# Single edits to a nanobody against peptidase M20

Target, peptidase M20 from unclassified candidate division NC10 (possibly one domain of the protein): MSRESYMTLLRTADPRIAELLDQGFEFVTNAFRSGQAPRGVPARDCDQMAARLRREGWEVELAPAYDERGKALPQMASLWRRPSA

Starting binder, a nanobody of 124 residues: DVQLVESGGGLVQPGGSLRLSCAASGRTSSVVAMGWFRQAPGKEREFIGAIDSFFGATYYAVSEKGRFTISRDNSKNTLYLQMNSLRPEDTAVYYCAAAKALFGNVSPAAYKYWGQGTLVTVSS

Folding the sequences together gives this model.
């Protein structure tokens, strides 16, 4: 699935993501919510990643995460960023 | 903008080793993954491997596992590709690439920024 197709799916699936896209936020990744990463997998903790991006000067928002078929992934969040004004 | 410059290509004998470098400059804070691709004459661009900037996790194409190693020097914004046991079929232009998002990172379409490439020739 292309990135453009995935963004279209996300916009349709979730009104908060549609608002983020309209506000100029760009998708970064899906990451695990704190405490939800499987053991033995390098943690992609969404709060740690968001904190790092904010320290680097980005505005960051979290939204629900979805797979490529539009099914919700409740153990994860999607990270969105835009340049600070 | 992010600029990528590859170096280290050249002529090497079969069985030899070579290390490629990729220097990144510009707004590198937007980069969340860097990767290596190669393109042999008459073939499509082929994924070799990538490293993410959040956790340093590396991913390799199955065919390249064991001979090639990707590493990154965070203090220099430099990505490396160590190639060992080189064979004539490794002859290609090698490209460094960078992505702003972690999505489909084995595909060239996932990478926004590209270097100009460095030629590696493996020949007797």
């Amino acid at each position: 699935m292309s990135r453009e197709s995935y963004m279209t799916l996300l916009r349709t699936a979730d009104p908060r993501i549609a608002e983020l896209l309209d506000q100029g936020f760009e998708f970064v990744t899906n990451a695990f919510r704190s405490g939800q990463a499987p053991r033995g997998v390098p943690a992609r903790d969404c709060d740690q990643m968001a904190a790092r991006l904010r320290r680097e000067g980005w505005e960051v928002e979290l939204a629900p995460a979805y797979d490529e078929r539009g099914k919700a992934l409740p153990q994860m969040a999607s990270l969105w960023r835009r340049p600070s004004a | 903008d992010v600029q990528l410059v590859e170096s280290g290509g050249g002529l090497v004998q079969p069985g030899g080793s070579l290390r490629l470098s990729c220097a990144a400059s510009g707004r590198t804070s937007s980069v969340v993954a860097m990767g290596w691709f190669r393109q042999a004459p008459g073939k499509e661009r082929e994924f070799i491997g990538a490293i993410d900037s959040f956790f340093g996790a590396t991913y390799y194409a199955v065919s390249e596992k064991g001979r090639f190693t990707i590493s990154r020097d965070n203090s220099k914004n430099t990505l490396y590709l160590q190639m060992n046991s080189l064979r004539p079929e490794d002859t290609a232009v090698y490209y460094c690439a960078a992505a702003k998002a972690l999505f489909g990172n084995v595909s060239p379409a996932a990478y926004k920024y590209w270097g100009q490439g460095t030629l590696v020739t493996v020949s007797s």

The site took in helical target residues (Arg3, Tyr6, Met49, Arg52, Leu53), strand residues (Glu26 to Thr29, Trp58, Arg81) and nearby loops. In the starting model, the binder's CDR1 lay by target Trp58, CDR2 covered the area around Arg44 and Met49, and CDR3 ran along Glu26 to Thr29 and reached the target's N-terminus. Numbering is sequential along each chain and follows no antibody scheme.

All structures and binding outcomes here were computed, and none was measured.

## 1. Leu102Glu

Leu102Glu was predicted to hurt binding severely. In the binder's CDR3, Leu102 had shared a main-chain hydrogen bond with target Val28 and rested against Thr29. The glutamate variant could not be placed reliably on the target. A likely cause was the cost of taking a charge out of water where the two backbones met.

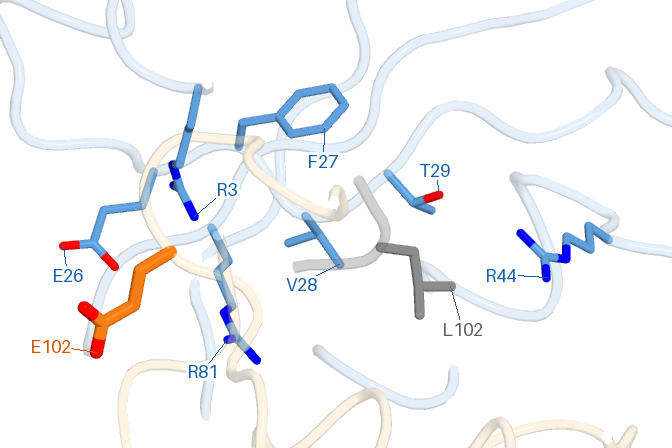
Leu102Glu laid onto the earlier pose, with the old side chain gray, the new one orange and target residues, including Val28 and Thr29, blue. Dashes in these pictures mark polar contacts in a single prediction; a bond that most other predictions lack is treated as absent in the text.

## 2. Phe54Pro

Introduced into the binder, Phe54Pro gave a far lower predicted affinity. Phe54 of CDR2 had occupied a hydrophobic patch formed by target Val28, Met49 and Leu53, and with proline no dependable binding mode emerged. Proline removed the aromatic ring and restricted the backbone, and either change could have been responsible.

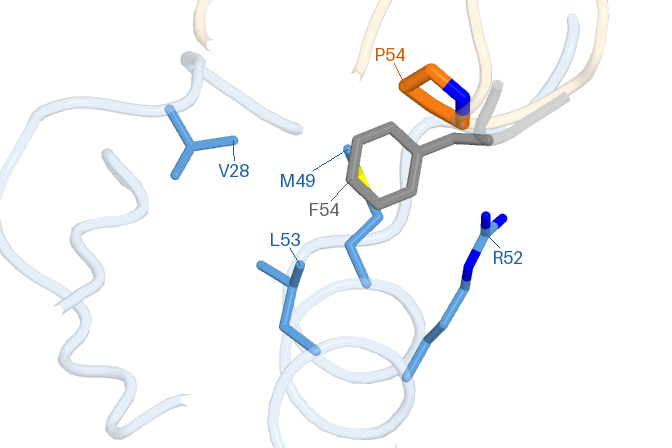
Phe54Pro superimposed on the earlier pose, by target Val28, Met49, Arg52 and Leu53.

## 3. Leu102Asp

Carrying Leu102Asp, the binder formed a modelled interaction far weaker than that of the running best, still the starting design. Leucine's contacts with target Val28 and Thr29 gave way to an uncertain pose. Acids of different lengths had now fared alike, suggesting that the trouble lay in the charge or the lost nonpolar surface.

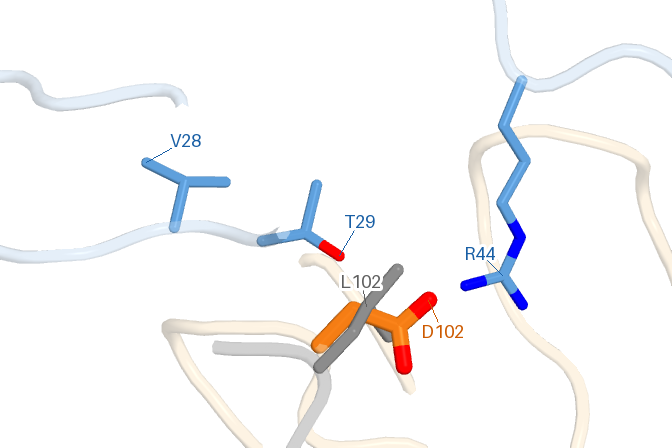
Leu102Asp laid onto the earlier pose, with target Val28, Thr29 and Arg44.

## 4. Arg27Gln

Arg27Gln greatly destabilized the computed complex. Arg27, in the binder's CDR1, had only grazed target Trp58, yet the glutamine variant had no trustworthy placement. So slight a contact did not explain so large a loss.

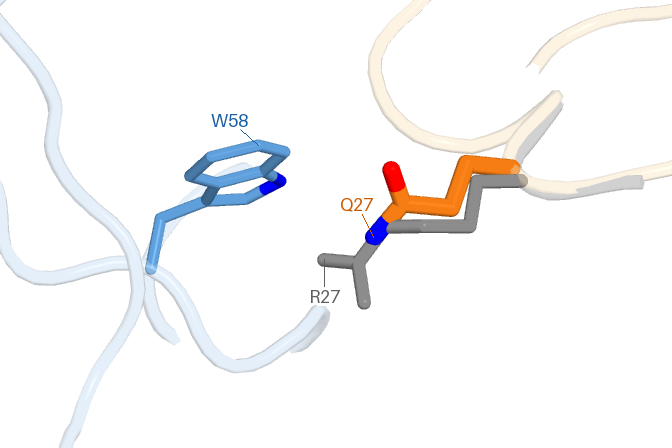
Arg27Gln overlaid on the earlier pose, beside target Trp58.

## 5. Phe103Met

The Phe103Met variant was expected to bind about as tightly as the running best. Phe103 of CDR3 had nestled among target Met1, Ser2, Arg3, Tyr6 and Glu68, whereas methionine reached only Arg3 and Tyr6. A sizeable nonpolar side chain apparently sufficed here, even without a ring. The edit was not kept.

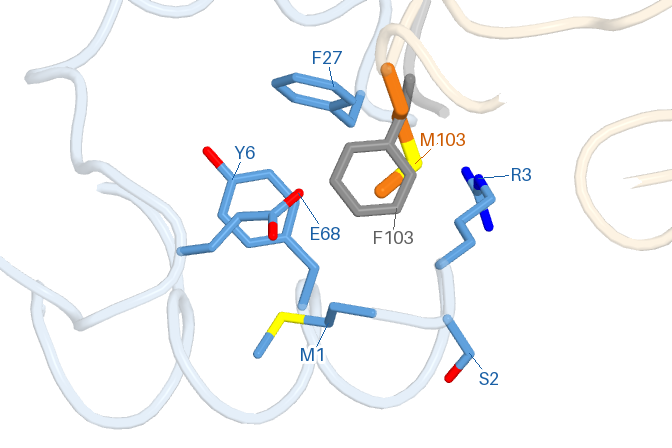
Phe103Met among target Met1, Ser2, Arg3, Tyr6, Phe27 and Glu68.

## 6. Ala110Asn

Ala110Asn improved the predicted affinity for the target. Alanine at this CDR3 position had made no lasting contact, while asparagine formed a hydrogen bond to the backbone of target Arg3. The longer, polar side chain probably helped by giving the loop another hold on the target's N-terminal segment. This variant became the running best.

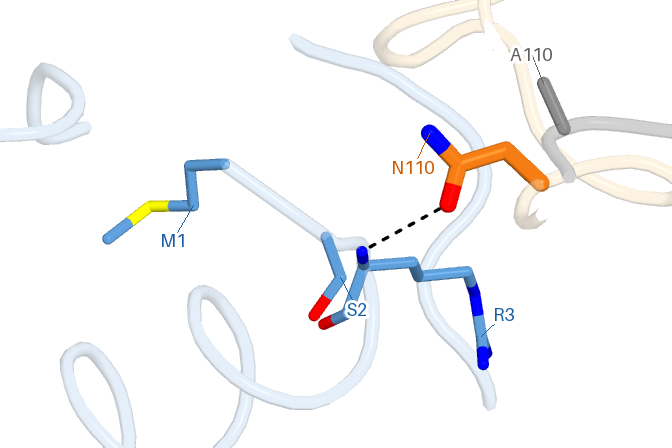
Ala110Asn beside target Met1, Ser2 and Arg3.

## 7. Phe54Ile

Phe54Ile seemed to hurt binding in the prediction and was dropped. In the running best, Phe54 touched target Val28, Met49, Arg52 and Leu53, and its backbone hydrogen-bonded to Arg52. Isoleucine retained only Met49, although elsewhere binder Phe103 picked up target Ser2. Hydrophobic character alone appeared insufficient, perhaps because a short, branched side chain could not span the patch.

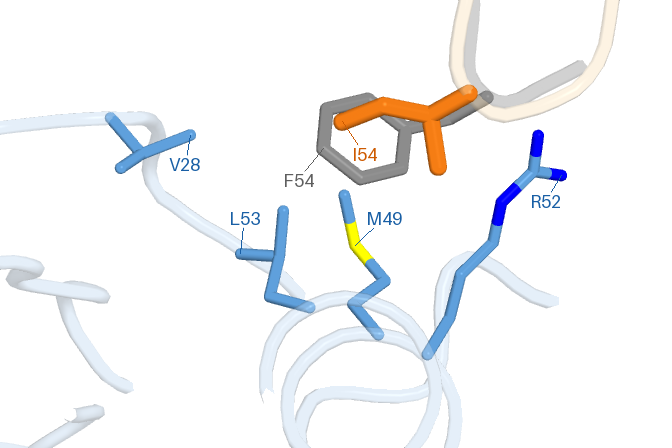
Phe54Ile with target Val28, Met49, Arg52 and Leu53.

## 8. Lys100Arg

Once in the binder, Lys100Arg gave a much improved predicted affinity. Like lysine, arginine at this CDR3 position formed a salt bridge with target Glu26 and a backbone hydrogen bond to target Arg81. It also brought its positive charge near that of Arg81, and binder Phe55 lost touch with target Ala43.

These contacts did not account for the size of the gain, though a flat guanidinium group may have paired better with the carboxylate than lysine's amine did. The edit joined Ala110Asn in the running best.

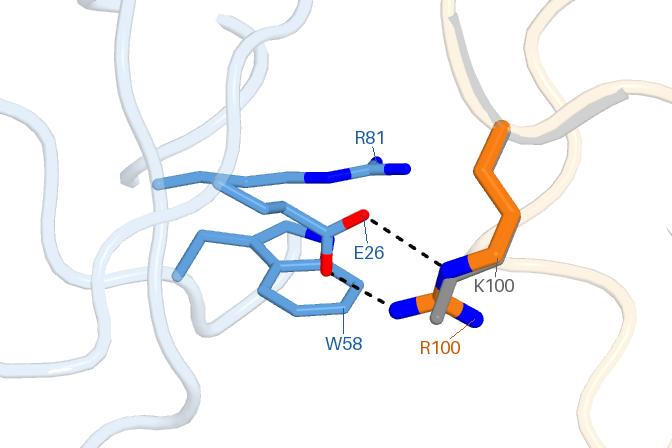
Lys100Arg with target Glu26, Trp58 and Arg81.

## 9. Val32Glu

With Val32Glu, the modelled interaction was far weaker than that of the running best. Val32 of CDR1 had sat in faint contact with target Val28 and Arg81, and the variant found no convincing position on the target. Any attraction to Arg81 was presumably outweighed by putting a larger, charged group next to the nonpolar Val28.

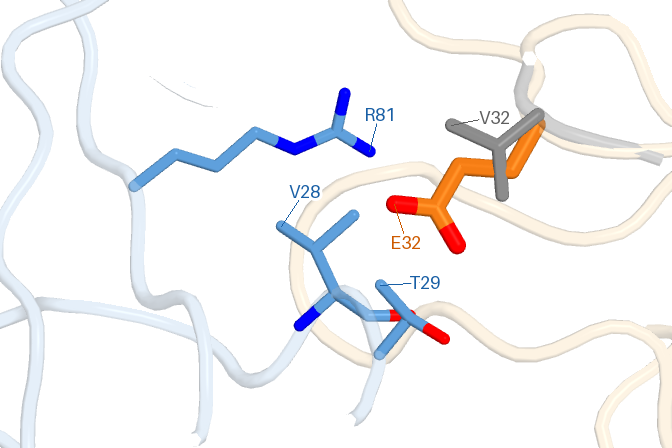
Val32Glu laid onto the earlier pose, near target Val28, Thr29 and Arg81.

## 10. Ser30Gly

Ser30Gly left the predicted stability of the complex essentially unchanged and was not adopted. Glycine gave up this CDR1 serine's contact with target Trp58 but kept the backbone hydrogen bond to Arg81, while binder Phe55 regained target Ala43. The position seemed to contribute mainly through its backbone.

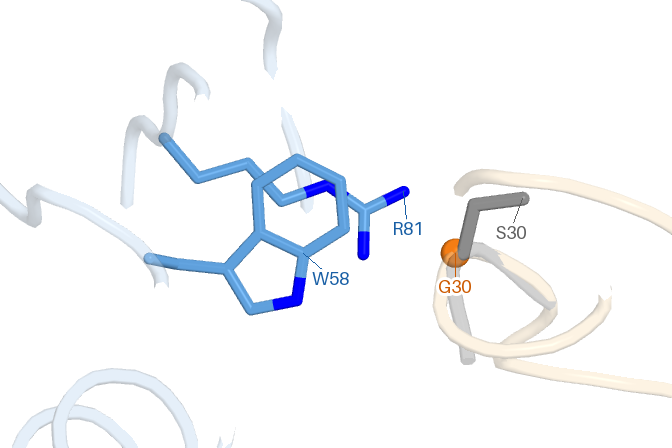
Ser30Gly next to target Trp58 and Arg81.

## 11. Phe54Trp

The Phe54Trp variant was expected to bind more weakly than the running best. Tryptophan kept phenylalanine's contacts with target Val28, Met49 and Leu53 and also leaned on Arg52, but the backbone hydrogen bond to Arg52 disappeared. Binder Phe55 again reached target Ala43. The larger ring may have displaced the CDR2 backbone. Together with the proline and isoleucine rounds, this suggested a patch suited to phenylalanine's size and shape.

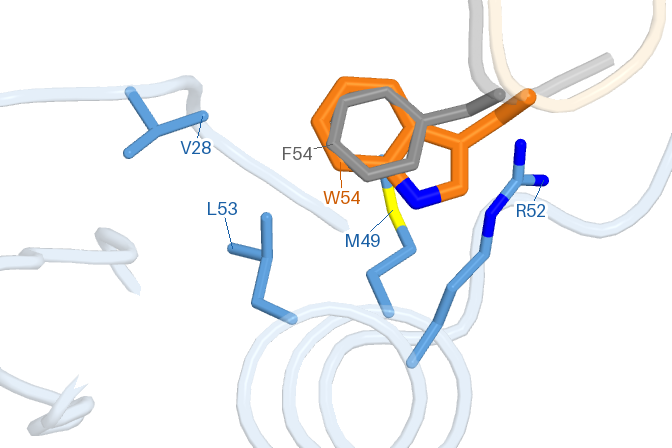
Phe54Trp against target Val28, Met49, Arg52 and Leu53.

## 12. Phe55Trp

Phe55Trp left the computed affinity about as it was. Either aromatic side chain lay against target Arg44 and Met49. Unlike its CDR2 neighbour, position 55 appeared to have room for a larger ring but drew no benefit from it, so phenylalanine stayed.

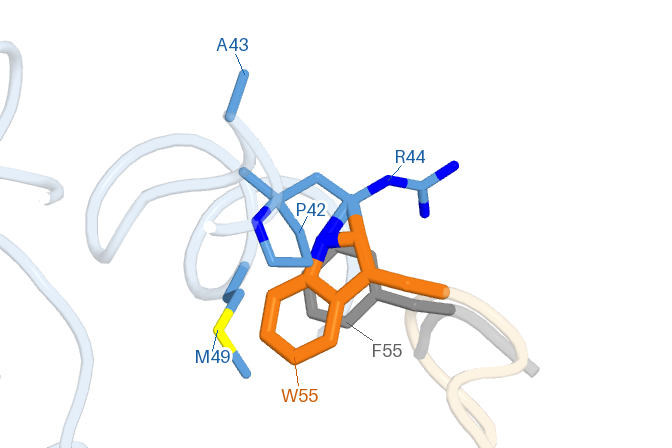
Phe55Trp with target Pro42, Ala43, Arg44 and Met49.

## 13. Lys112Asp

Lys112Asp was predicted to help binding. Lysine at this CDR3 position had no persistent partner, whereas aspartate formed a salt bridge with target Arg3. Elsewhere in the loop, Leu102 gained a backbone hydrogen bond to target Thr29, Phe103 met target Phe27, and Asn110 met target Ser2. Complementing the charge of Arg3 may have seated the whole loop more closely. The edit was carried forward with Ala110Asn and Lys100Arg.

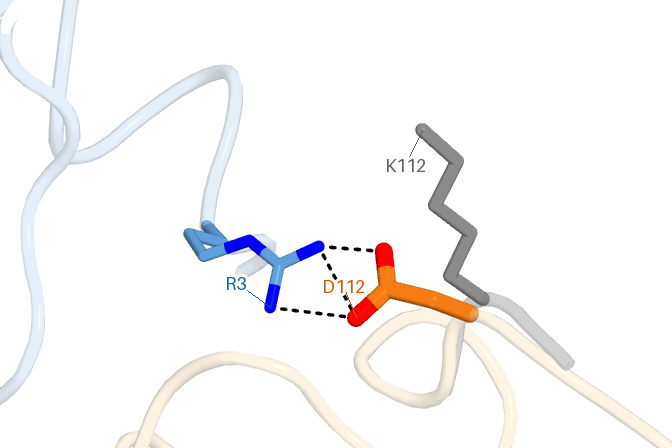
Lys112Asp beside target Arg3.

## 14. Val32Trp

Introducing Val32Trp severely compromised the predicted affinity. Where valine had only brushed target Val28 and Arg81, tryptophan pressed against Val28, Met49 and Leu53. Binder Phe54 meanwhile lost target Val28 and Leu53, along with its backbone hydrogen bond to Arg52. The new ring apparently competed for a patch that was already well filled. As with glutamate, the result suggested that position 32 needed to stay small.

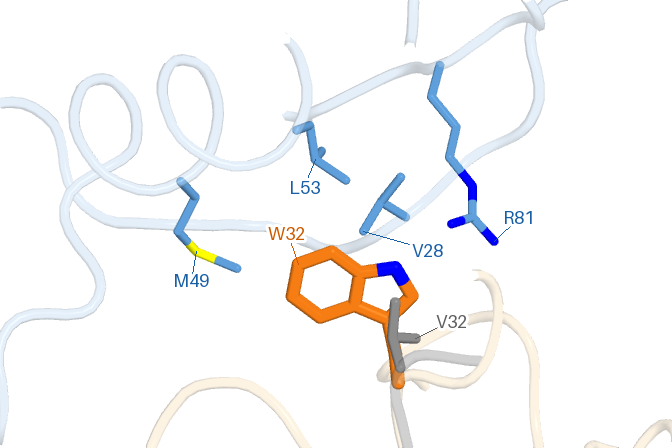
Val32Trp among target Val28, Met49, Leu53 and Arg81.

## 15. Ser53Glu

Carrying Ser53Glu, the binder formed a modelled interaction that roughly matched that of the running best. This CDR2 position kept its backbone hydrogen bond to target Arg52, while binder Leu102 lost the one to target Thr29. The side chain probably faced solvent, where a charge would matter little. Serine was retained.

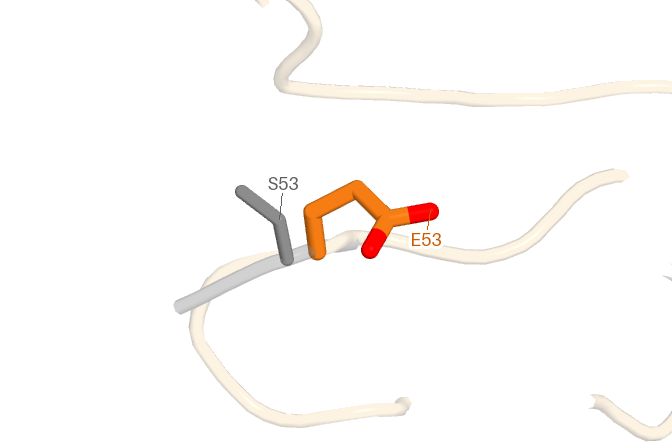
Ser53Glu, with no target residue close enough to be drawn.

## 16. Arg27Ser

Arg27Ser left the computed complex about as stable as before and was not kept. Neither side chain held a consistent contact with the target, so arginine seemed dispensable in this binder. Glutamine had been very costly in round 4, but in the starting design, and the contacts did not show whether the residue or the background made the difference.

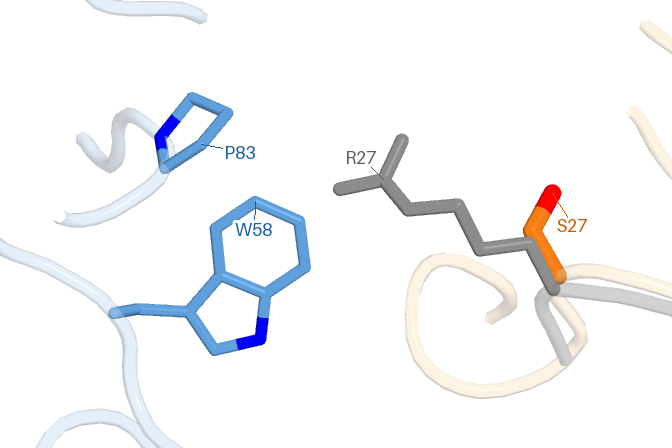
Arg27Ser near target Trp58 and Pro83.

## 17. Phe103Ala

The Phe103Ala variant was expected to bind far more weakly than the running best. Phenylalanine had contacted target Met1, Ser2, Arg3, Tyr6, Phe27 and Glu68, of which alanine kept only Phe27. Binder Asn110 gained a backbone hydrogen bond to target Arg3, while binder Phe55 lost target Arg44. Since methionine had been tolerated, the loss was more likely due to missing bulk than to missing aromaticity.

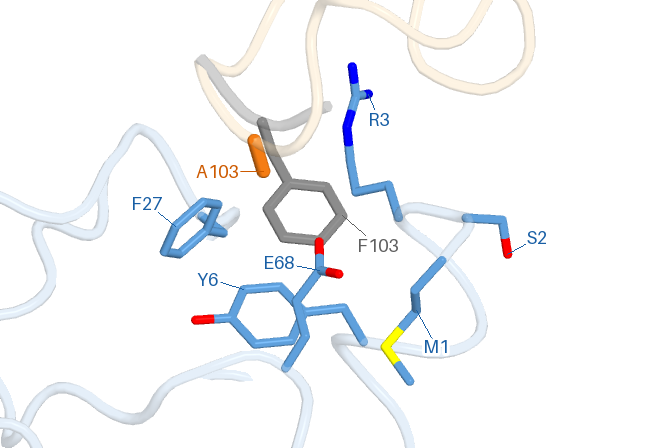
Phe103Ala with target Met1, Ser2, Arg3, Tyr6, Phe27 and Glu68.

## The resulting design

The best design overall was Lys100Arg+Ala110Asn+Lys112Asp, with every edit in CDR3. It was predicted to bind far better than the start, and its interface was modelled with confidence.

Final sequence: DVQLVESGGGLVQPGGSLRLSCAASGRTSSVVAMGWFRQAPGKEREFIGAIDSFFGATYYAVSEKGRFTISRDNSKNTLYLQMNSLRPEDTAVYYCAAARALFGNVSPANYDYWGQGTLVTVSS

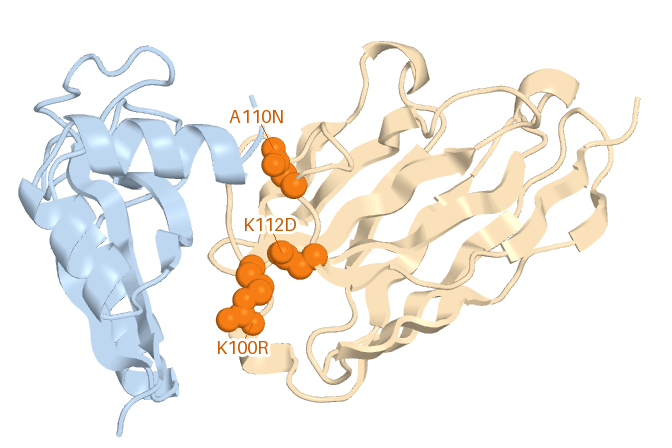
The whole final complex, with the target pale blue, the binder pale orange and the side chains of Lys100Arg+Ala110Asn+Lys112Asp as orange spheres.

## What this target wants from a binder

The predictions favored an interface carried by well-fitted nonpolar side chains at binder positions 54, 102 and 103. Phenylalanine at 54 suited the patch of target Val28, Met49 and Leu53 better than any replacement tried. Leucine at 102 lay against target Thr29 and paired its backbone with Val28. Position 103 needed bulk beside target Arg3 and Tyr6, which phenylalanine or methionine supplied.

Around that core, the predicted gains came from polar residues: arginine at 100 for target Glu26, asparagine at 110 for the backbone of target Arg3, and aspartate at 112 for its charge. Binder positions 30 and 53, which hydrogen-bonded through their backbones, tolerated the edits tried, and 55 accepted either aromatic ring.

The predictions argued against acids at binder positions 102 and 32, a bulky residue at 32 that crowds Phe54, a change of size or shape at 54, and trimming 103 to alanine. Position 27 gave mixed results and called for caution despite having almost no contact with the target.